The target is the catalytic subunit of molybdopterin synthase from Bacteroidota, an enzyme that helps build the molybdenum cofactor. The site lies mostly near its C-terminus, where helix, strand and loop residues form a surface rich in aromatic side chains and lysines.

Target sequence, which may represent a single domain: MSENILIEGPVSQAVILNGLDGFNQYPDAGGISIFIGKVRNDVVSGKYVQAIEYSAYEALVIKEAEKIFSSVKEEFPEVKLIKVFHSVGIVNAGEISMAAIVAAIHRDQAMQACKKIVELVKVKLPIWKKEIYTDLTYMWKQDNLA

Starting design, a 70-residue minibinder: MKIKEYTGKELEADGQIFFIAEAVIENGKLRVALAFFSEKRDRWLDYNLEFPEDATKEEVIERLKEIVNQ

This is the structural model for those sequences.
């Protein structure tokens, strides 16, 4: 199955629920952990974030995601299934922009691996965000770890 | 090719590739939004930089090299 990692527009609840369909192929996986990221309506310089526009280098996203999944499965050998969905294009405040689903034999590795997946996706994937404010001005989000 | 012509394009300097999300003249300043993968930090880094309107490509590249080496 080609990775449906990149989703145009908000990540729908249906996409997330369909992501669970693969879980029944792993009867030995008793734990599943889900992370859902929503766009917040943060206040920046007196105005609210109205939307985020996500841009991605698709071919590199797919390649780097495969490396992330492999490294997480190596670190957490109980992990049986990893799915990640991330928006591209416009996502309004309050809408879902990202989801990660991790199934493992037991809940501990499912939860730990899910956290690790979210952390790695945020730093390793070439996905950029333009914050669009209520007055229709914008700023490219800086994400320094300094 | 001038920096403002790099919007949506890649710029290479000393083997490092920079993705220029946007390079525009705004309020008398050259504003550059960019991203690159830092091998040193093992992650993508995003920067918003500001230069004088008449900054040359070479001046922008020099600043980018400084950022990579931080």
């Amino acid at each position: 199955m080609s990775e449906n990692i990149l989703i145009e527009g908000p990540v729908s609840q249906a996409v997330i629920l369909n992501g669970l369909d693969g879980f029944n192929q792993y009867p030995d996986a008793g734990g599943i952990s889900i992370f859902i990221g929503k766009v917040r309506n943060d206040v920046v310089s007196g105005k609210y974030v109205q939307a985020i526009e996500y841009s991605a280098y698709e071919a590199l996203v797919i390649k780097e995601a495969e490396k992330i999944f492999s490294s997480v499965k190596e670190e957490f050998p109980e992990v049986k299934l990893i799915k990640v969905f991330h928006s591209v294009g416009i996502v309004n405040a309050g809408e879902i922009s990202m989801a990660a689903i991790v199934a493992a034999i037991h809940r501990d590795q499912a939860m730990q691996a899910c956290k690790k997946i979210v952390e790695l996706v945020k730093v390793k994937l070439p996905i950029w965000k333009k914050e669009i404010y209520t007055d229709l001005t914008y700023m490219w989000k800086q994400d320094n770890l300094a | 090719m001038k920096i403002k012509e790099y919007t949506g394009k890649e710029l290479e300097a000393d083997g490092q590739i920079f993705f220029i999300a946007e390079a525009v003249i705004e309020n008398g300043k050259l504003r550059v939004a960019l991203a690159f993968f830092s091998e040193k930090r093992d992650r993508w880094l995003d920067y918003n930089l500001e230069f004088p309107e008449d900054a040359t490509k070479e001046e922008v590249i020099e600043r980018l090299k400084e950022i990579v080496n931080q």

All structures and outcomes here are model predictions, untested by experiment.

The binder's second, third and fourth strands face the target's W128 and W140, and the fourth also runs past the target's V123 and K124 and the loop around Q142 and D143. Each mutant is made from, and compared with, the best design so far, called the template.

## Mutant 1

E22M + A33D + N48Q is predicted to reduce affinity sharply, and the template stays. In the template, all three residues meet the target's W140: E22 hydrogen-bonds to it and to neighboring Y138, A33 packs against it, and N48 bonds to its backbone. The mutant cannot be placed reliably on the target. Losing E22's polar group or putting a charge against the ring could each be costly, but the effects cannot be separated.

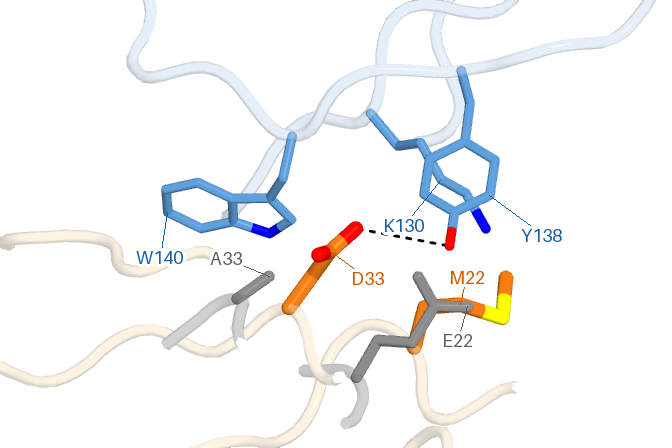
E22M and A33D near the target's K130, Y138 and W140, with old side chains in gray, new ones in orange and target residues in blue. These views use one predicted model apiece and draw its polar contacts as dashes; the text goes by what most predictions agree on, which may be fewer bonds.

## Mutant 2

In the computational screen, R41E + R43I + N48Q is predicted to weaken binding greatly and is set aside. The binder's loop residue R41 only grazes the target, whereas R43 forms a salt bridge with the target's D143. No dependable complex emerges. Removing two positive charges and adding a negative one may suit that aspartate poorly, though N48Q could also be responsible.

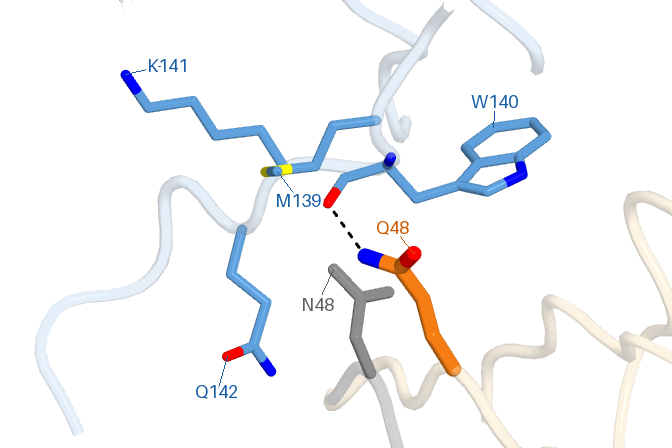
N48Q beside the target's W140, K141 and Q142.

## Mutant 3

With N48D, the modelled association seems to deteriorate badly, so the change is dropped. The binder's N48, on the fourth strand, hydrogen-bonds to the backbone of the target's W140 and packs against its Q142. Aspartate has nearly the same shape, but is charged and cannot donate a hydrogen bond. The new pose is uncertain, but the result suggests that the amide itself matters.

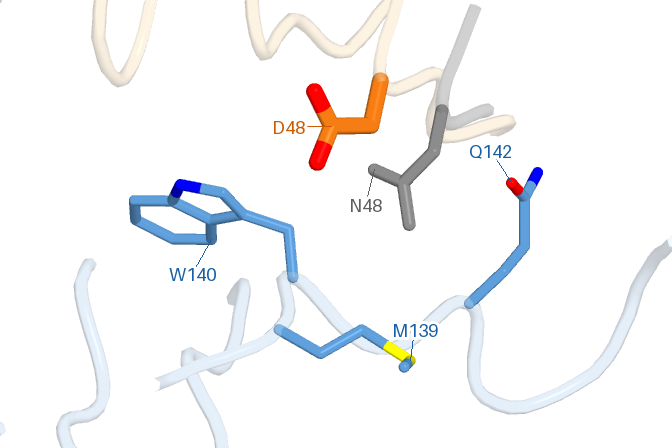
N48D beside the target's M139, W140 and Q142.

## Mutant 4

Swap in R43L and the design ends up a weaker predicted binder, leaving the template in place. R43 lies against the target's V123 and reaches both the side chain and backbone of the target's D143. Leucine could offer packing but neither polar interaction, a plausible reason why this mutant has no convincing pose.

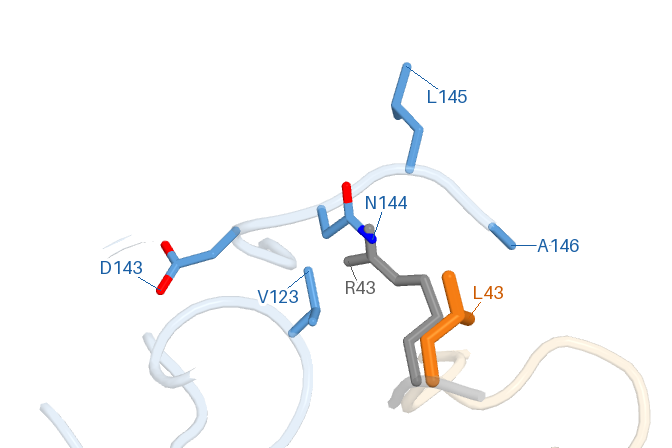
R43L with the target's V123, D143 and L145.

## Mutant 5

If E22Q + R43E + N48I is introduced, the predicted verdict is severe impairment, and the template is retained. The binder loses its charge beside the target's Y138 and W140, brings an acid toward the target's D143, and gives up the amide at 48. Any of these could contribute, and there is no trustworthy structure to distinguish them.

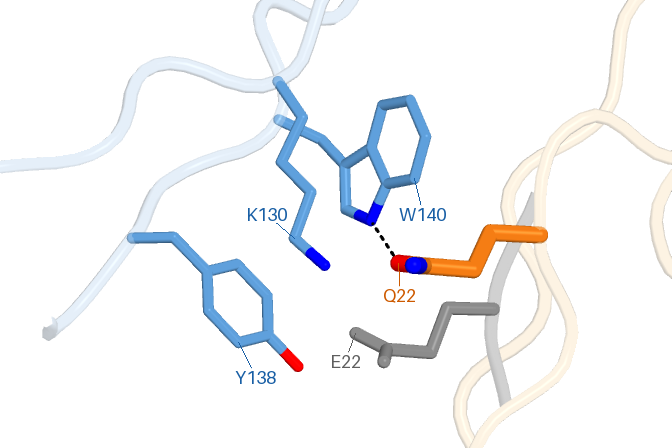
E22Q near the target's K130, Y138 and W140.

## Mutant 6

In this binder, A35L reduces predicted binding and is not kept. A35, on the third strand, sits against the target's W128. Leucine keeps that contact and reaches the target's P126, while the binder's A21 also comes to touch W128. However, the binder's W44 no longer packs on W128, and its F37 leaves the target's K124. The extra bulk appears to displace useful neighbors.

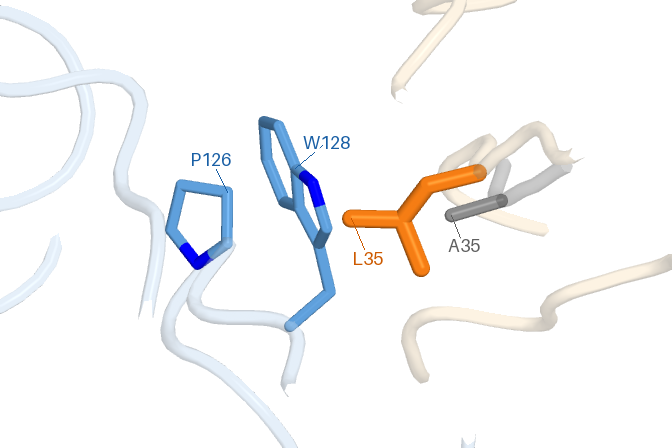
A35L against the target's P126 and W128.

## Mutant 7

A21M + A33L + D42S is predicted to lower affinity relative to the template and is discarded. Both alanines pack against the target's W140, and D42 forms a salt bridge with the target's K124. Enlarging both alanines together may crowd the ring, and serine cannot supply the charge. With the binding mode unresolved, neither explanation is established.

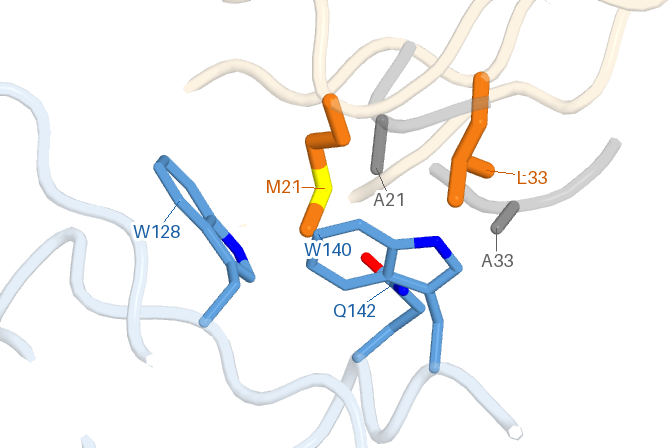
A21M and A33L near the target's W128, W140 and Q142.

## Mutant 8

The screen predicts much weaker binding for A35E + D42F + L45D, so the template stands. These changes put an acid where alanine meets the target's W128, remove the charged partner of the target's K124, and add another acid where L45 skims the target's D143. Each looks chemically unfavorable, although no clear pose is available to show which matters most.

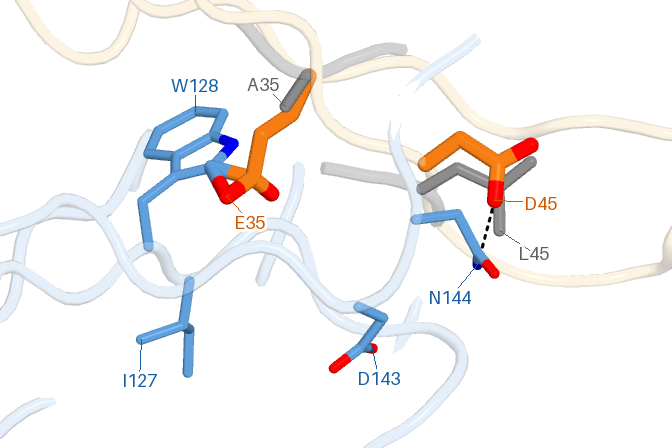
A35E and L45D near the target's W128, D143 and N144.

## Mutant 9

With E22K + R43F + L45Y, the predicted association seems to deteriorate steeply, and the mutant is dropped. Lysine reverses the charge beside the target's Y138 and W140, while phenylalanine removes the salt bridge to the target's D143, near which tyrosine adds bulk. The complex is uncertain, but the new rings evidently do not offset whatever is lost.

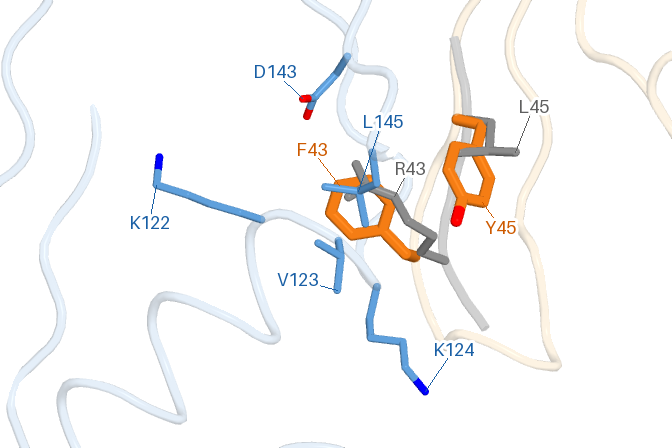
R43F and L45Y, overlaid on the template's pose, near the target's V123, K124, D143 and L145.

## Mutant 10

Swap in E10K and the binder is expected to be weaker, so E10 stays. On the first strand, glutamate and lysine alike only brush the target's Y57. The binder's distant N48 loses a backbone hydrogen bond to the target's Q142, but the local contacts do not explain the result.

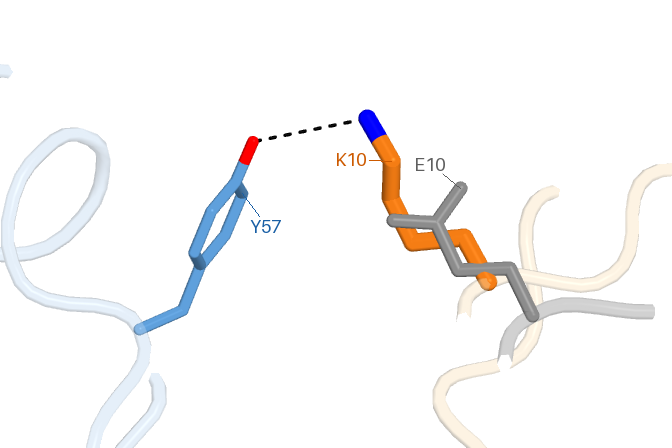
E10K near the target's Y57.

## Mutant 11

If W44I is introduced, the model's verdict is a major impairment, and the change is rejected. The binder's W44 nestles among the target's L60, K124, L125, P126 and W128, and hydrogen-bonds to the backbone of K124. The mutant finds no reliable placement. Isoleucine is hydrophobic too, but probably cannot replace the broad indole ring or its hydrogen-bond donor.

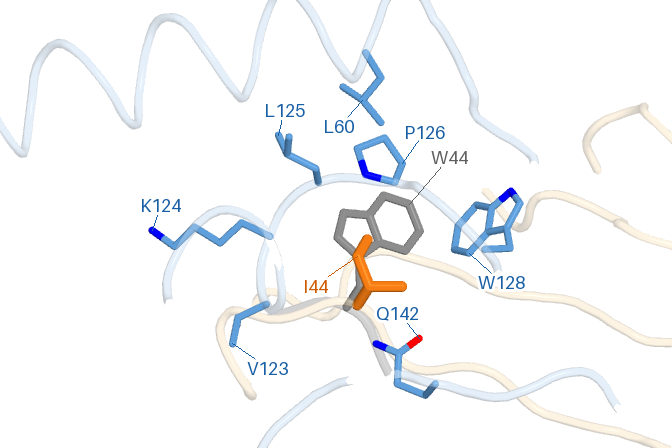
W44I among the target's L60, K124, L125, P126 and W128.

## Mutant 12

In this binder, D46L boosts predicted binding and becomes the template. D46, on the fourth strand, hydrogen-bonds to the target's W128 but lies close to the like charge of the target's D143. Leucine gives up that bond and packs on the target's W128, W140 and Q142, while its backbone now pairs with that of D143.

Elsewhere, the binder's E22 gains a salt bridge to the target's K130, R41 bonds to the backbone of the target's N144, and E10 settles against the target's Y57. Relief of charge repulsion probably lets the target's loop sit more snugly.

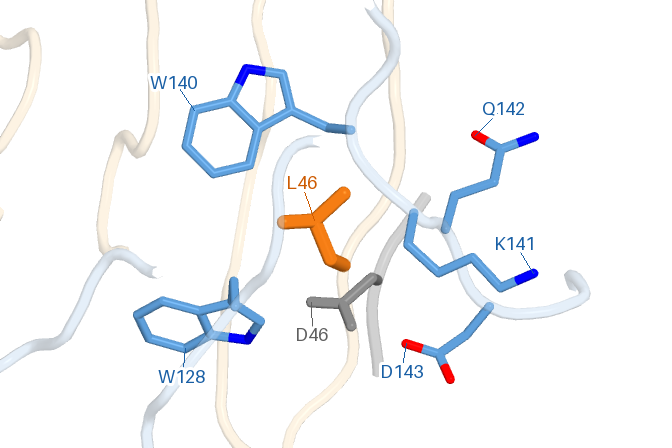
D46L among the target's W128, W140, Q142 and D143.

## Mutant 13

L46Q is predicted to enhance affinity over the leucine template and replaces it. Glutamine keeps the packing on the target's W128 and the backbone pairing with D143, trades contact with W140 and Q142 for K141, and adds a hydrogen bond to the target's K129 backbone. The binder's F36, R41 and L45 now engage the target's L145.

The binder loses the salt bridges of E22 and R43, along with E10's packing. Since both leucine and glutamine outperform aspartate, the likely requirement at 46 is a neutral side chain, with a hydrogen-bonding tip as a bonus.

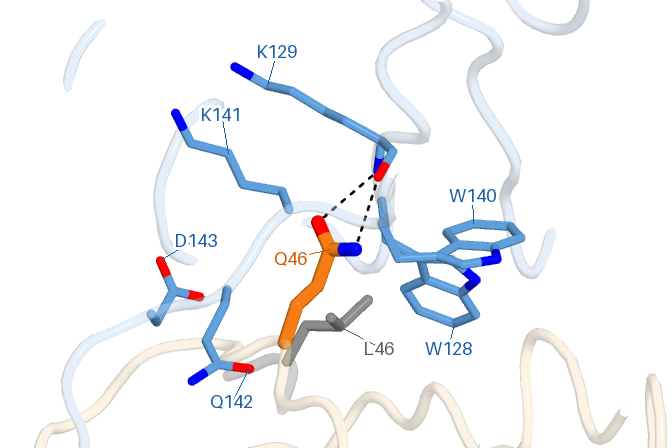
L46Q among the target's W128, K129, K141 and D143.

## Mutant 14

In the screen, E10Q + F19Y + N48Y is predicted to weaken binding drastically and is not adopted. E10 is peripheral, F19 packs on the target's Y57 and W128, and N48 bonds to the target's W140 and Q142. The mutant's pose is unreliable. Tyrosine at 48 is a reasonable suspect, since every mutant replacing that asparagine fares very poorly, but it is not tested alone.

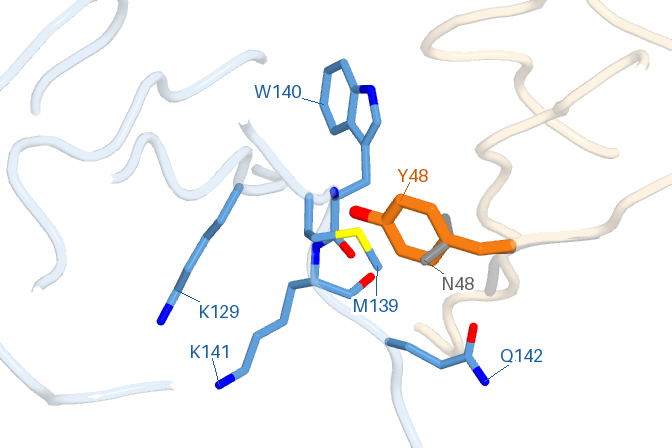
N48Y, overlaid on the template's pose, near the target's K129, W140 and Q142.

## Mutant 15

With I67R, the modelled association seems to weaken, so I67 remains. This residue, on the binder's helix, packs against the target's L145, whereas arginine makes no lasting contact. The binder's F36 also loses L145, and N48 loses a hydrogen bond to the target's Q142. Disrupting this hydrophobic patch apparently outweighs R43's recovered salt bridge and a new bond from Q46 to the target's K141 backbone.

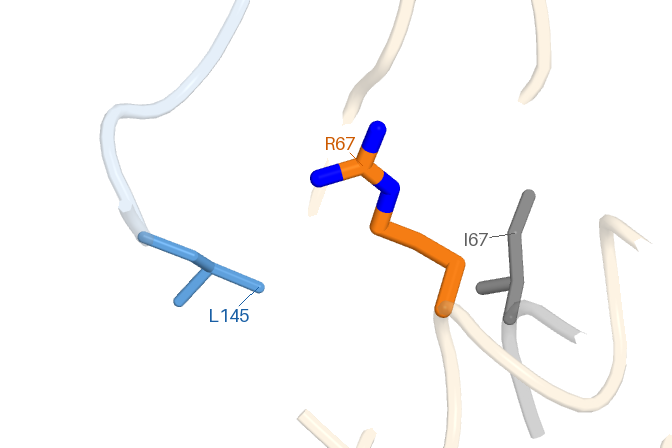
I67R beside the target's L145.

## Mutant 16

Swap in E50S and the design is predicted to bind much like the template, which is retained. Neither glutamate nor serine at this fourth-strand position touches the target consistently, which fits the neutral result.

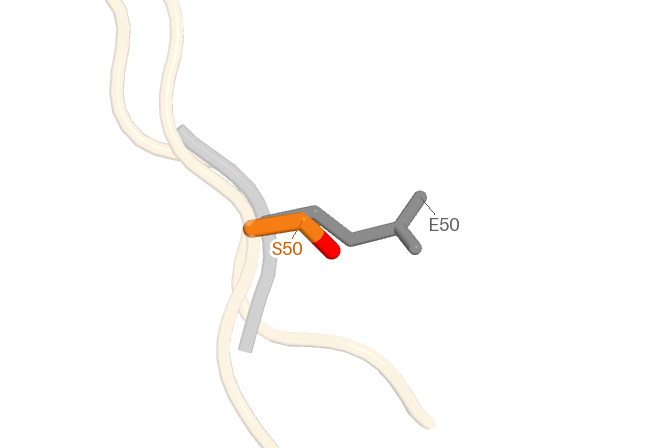
E50S, with no target residue near enough to show.

## Mutant 17

If F19N is introduced, the predicted verdict is essentially no change, and the template keeps F19. On the second strand, phenylalanine packs on the target's Y57 and W128, while asparagine retains only W128. An aromatic ring therefore seems dispensable here.

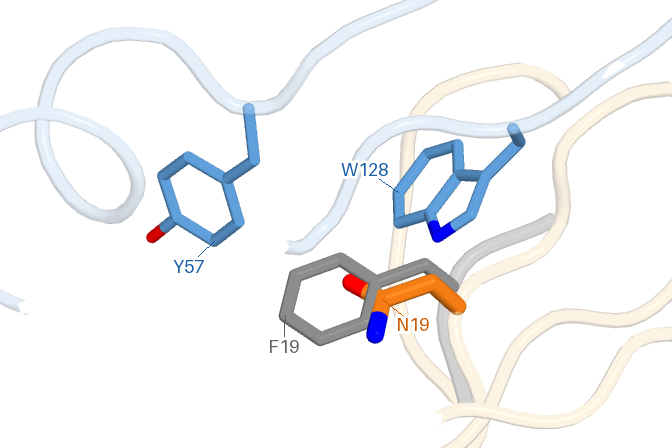
F19N near the target's Y57 and W128.

## Mutant 18

In this binder, F19A reduces predicted binding and is left out. Alanine still touches the target's Y57 and W128, and the binder's E10 and Q46 gain hydrogen bonds, but its I67 loses the target's L145. Given that asparagine is tolerated, alanine may simply fill too little space, though the contacts offer no clear explanation.

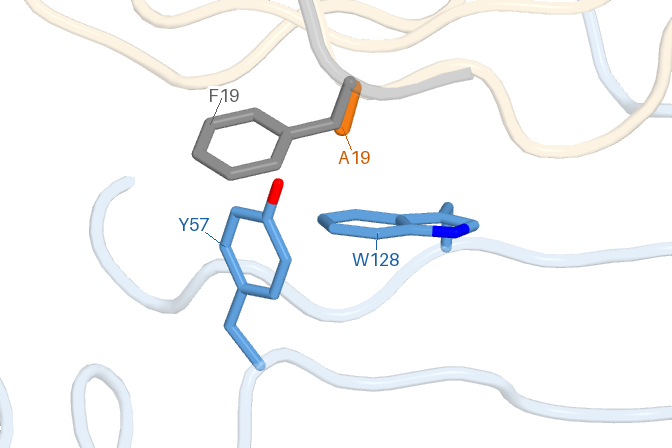
F19A near the target's Y57 and W128.

## Mutant 19

E10R + F19M + A21L is predicted to enhance affinity and becomes the template. R10 makes no persistent contact, and M19 only grazes the target's Y57, giving up the packing on W128. L21 spans the target's W128 and W140, where alanine reached only W140. Leucine may take over space that phenylalanine vacates, but no mutant isolates its contribution.

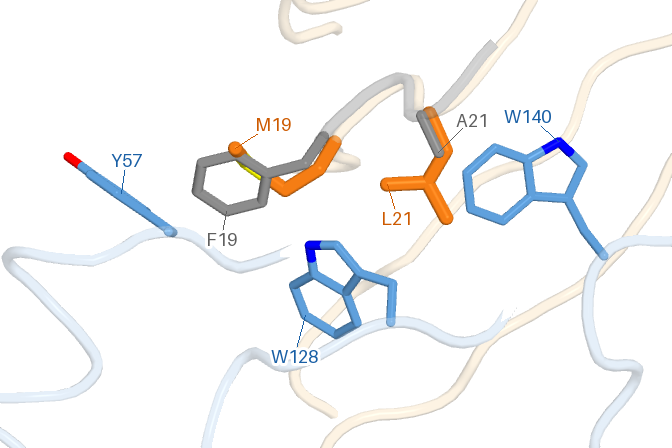
A21L and F19M near the target's Y57, W128 and W140.

## The final design

The best design overall carries E10R + F19M + A21L + D46Q. It is predicted to bind far better than the starting design, with a confidently modelled interface.

Final sequence: MKIKEYTGKRLEADGQIFMILEAVIENGKLRVALAFFSEKRDRWLQYNLEFPEDATKEEVIERLKEIVNQ

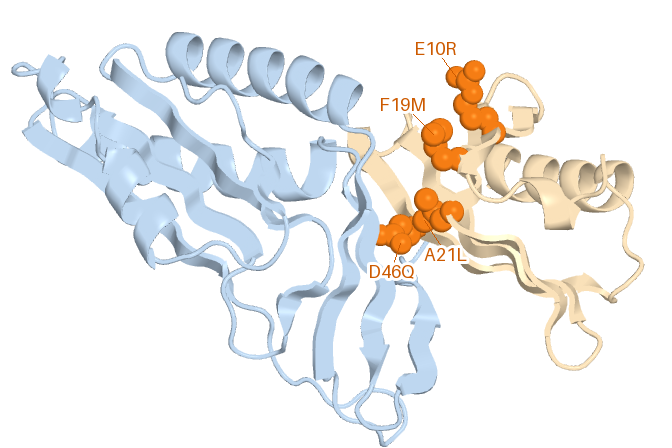
The final complex, with the target in pale blue, the binder in pale orange and side chains that differ from the start as orange spheres.

## What the target wants

The predictions favor a binder whose fourth strand carries tryptophan at 44 against the target's L60 and K124 to W128, a neutral residue at 46, preferably glutamine, and asparagine at 48 beside the target's W140 and Q142. Arginine is preferred at 43, although its salt bridge is absent from the final model.

Over the target's two tryptophans, they favor a small residue at binder position 35 and, as part of a combination, leucine at 21 with methionine at 19. Hydrophobic I67 suits the target's L145. The binder's E22, A33 and D42 keep their contacts in the final model, but are only ever changed alongside other residues, so their individual importance is less certain.

The predictions argue against acids at 46 or 48, a smaller side chain at 44, extra bulk at 35, alanine at 19 and a charge at 67 in the patch that holds the target's L145.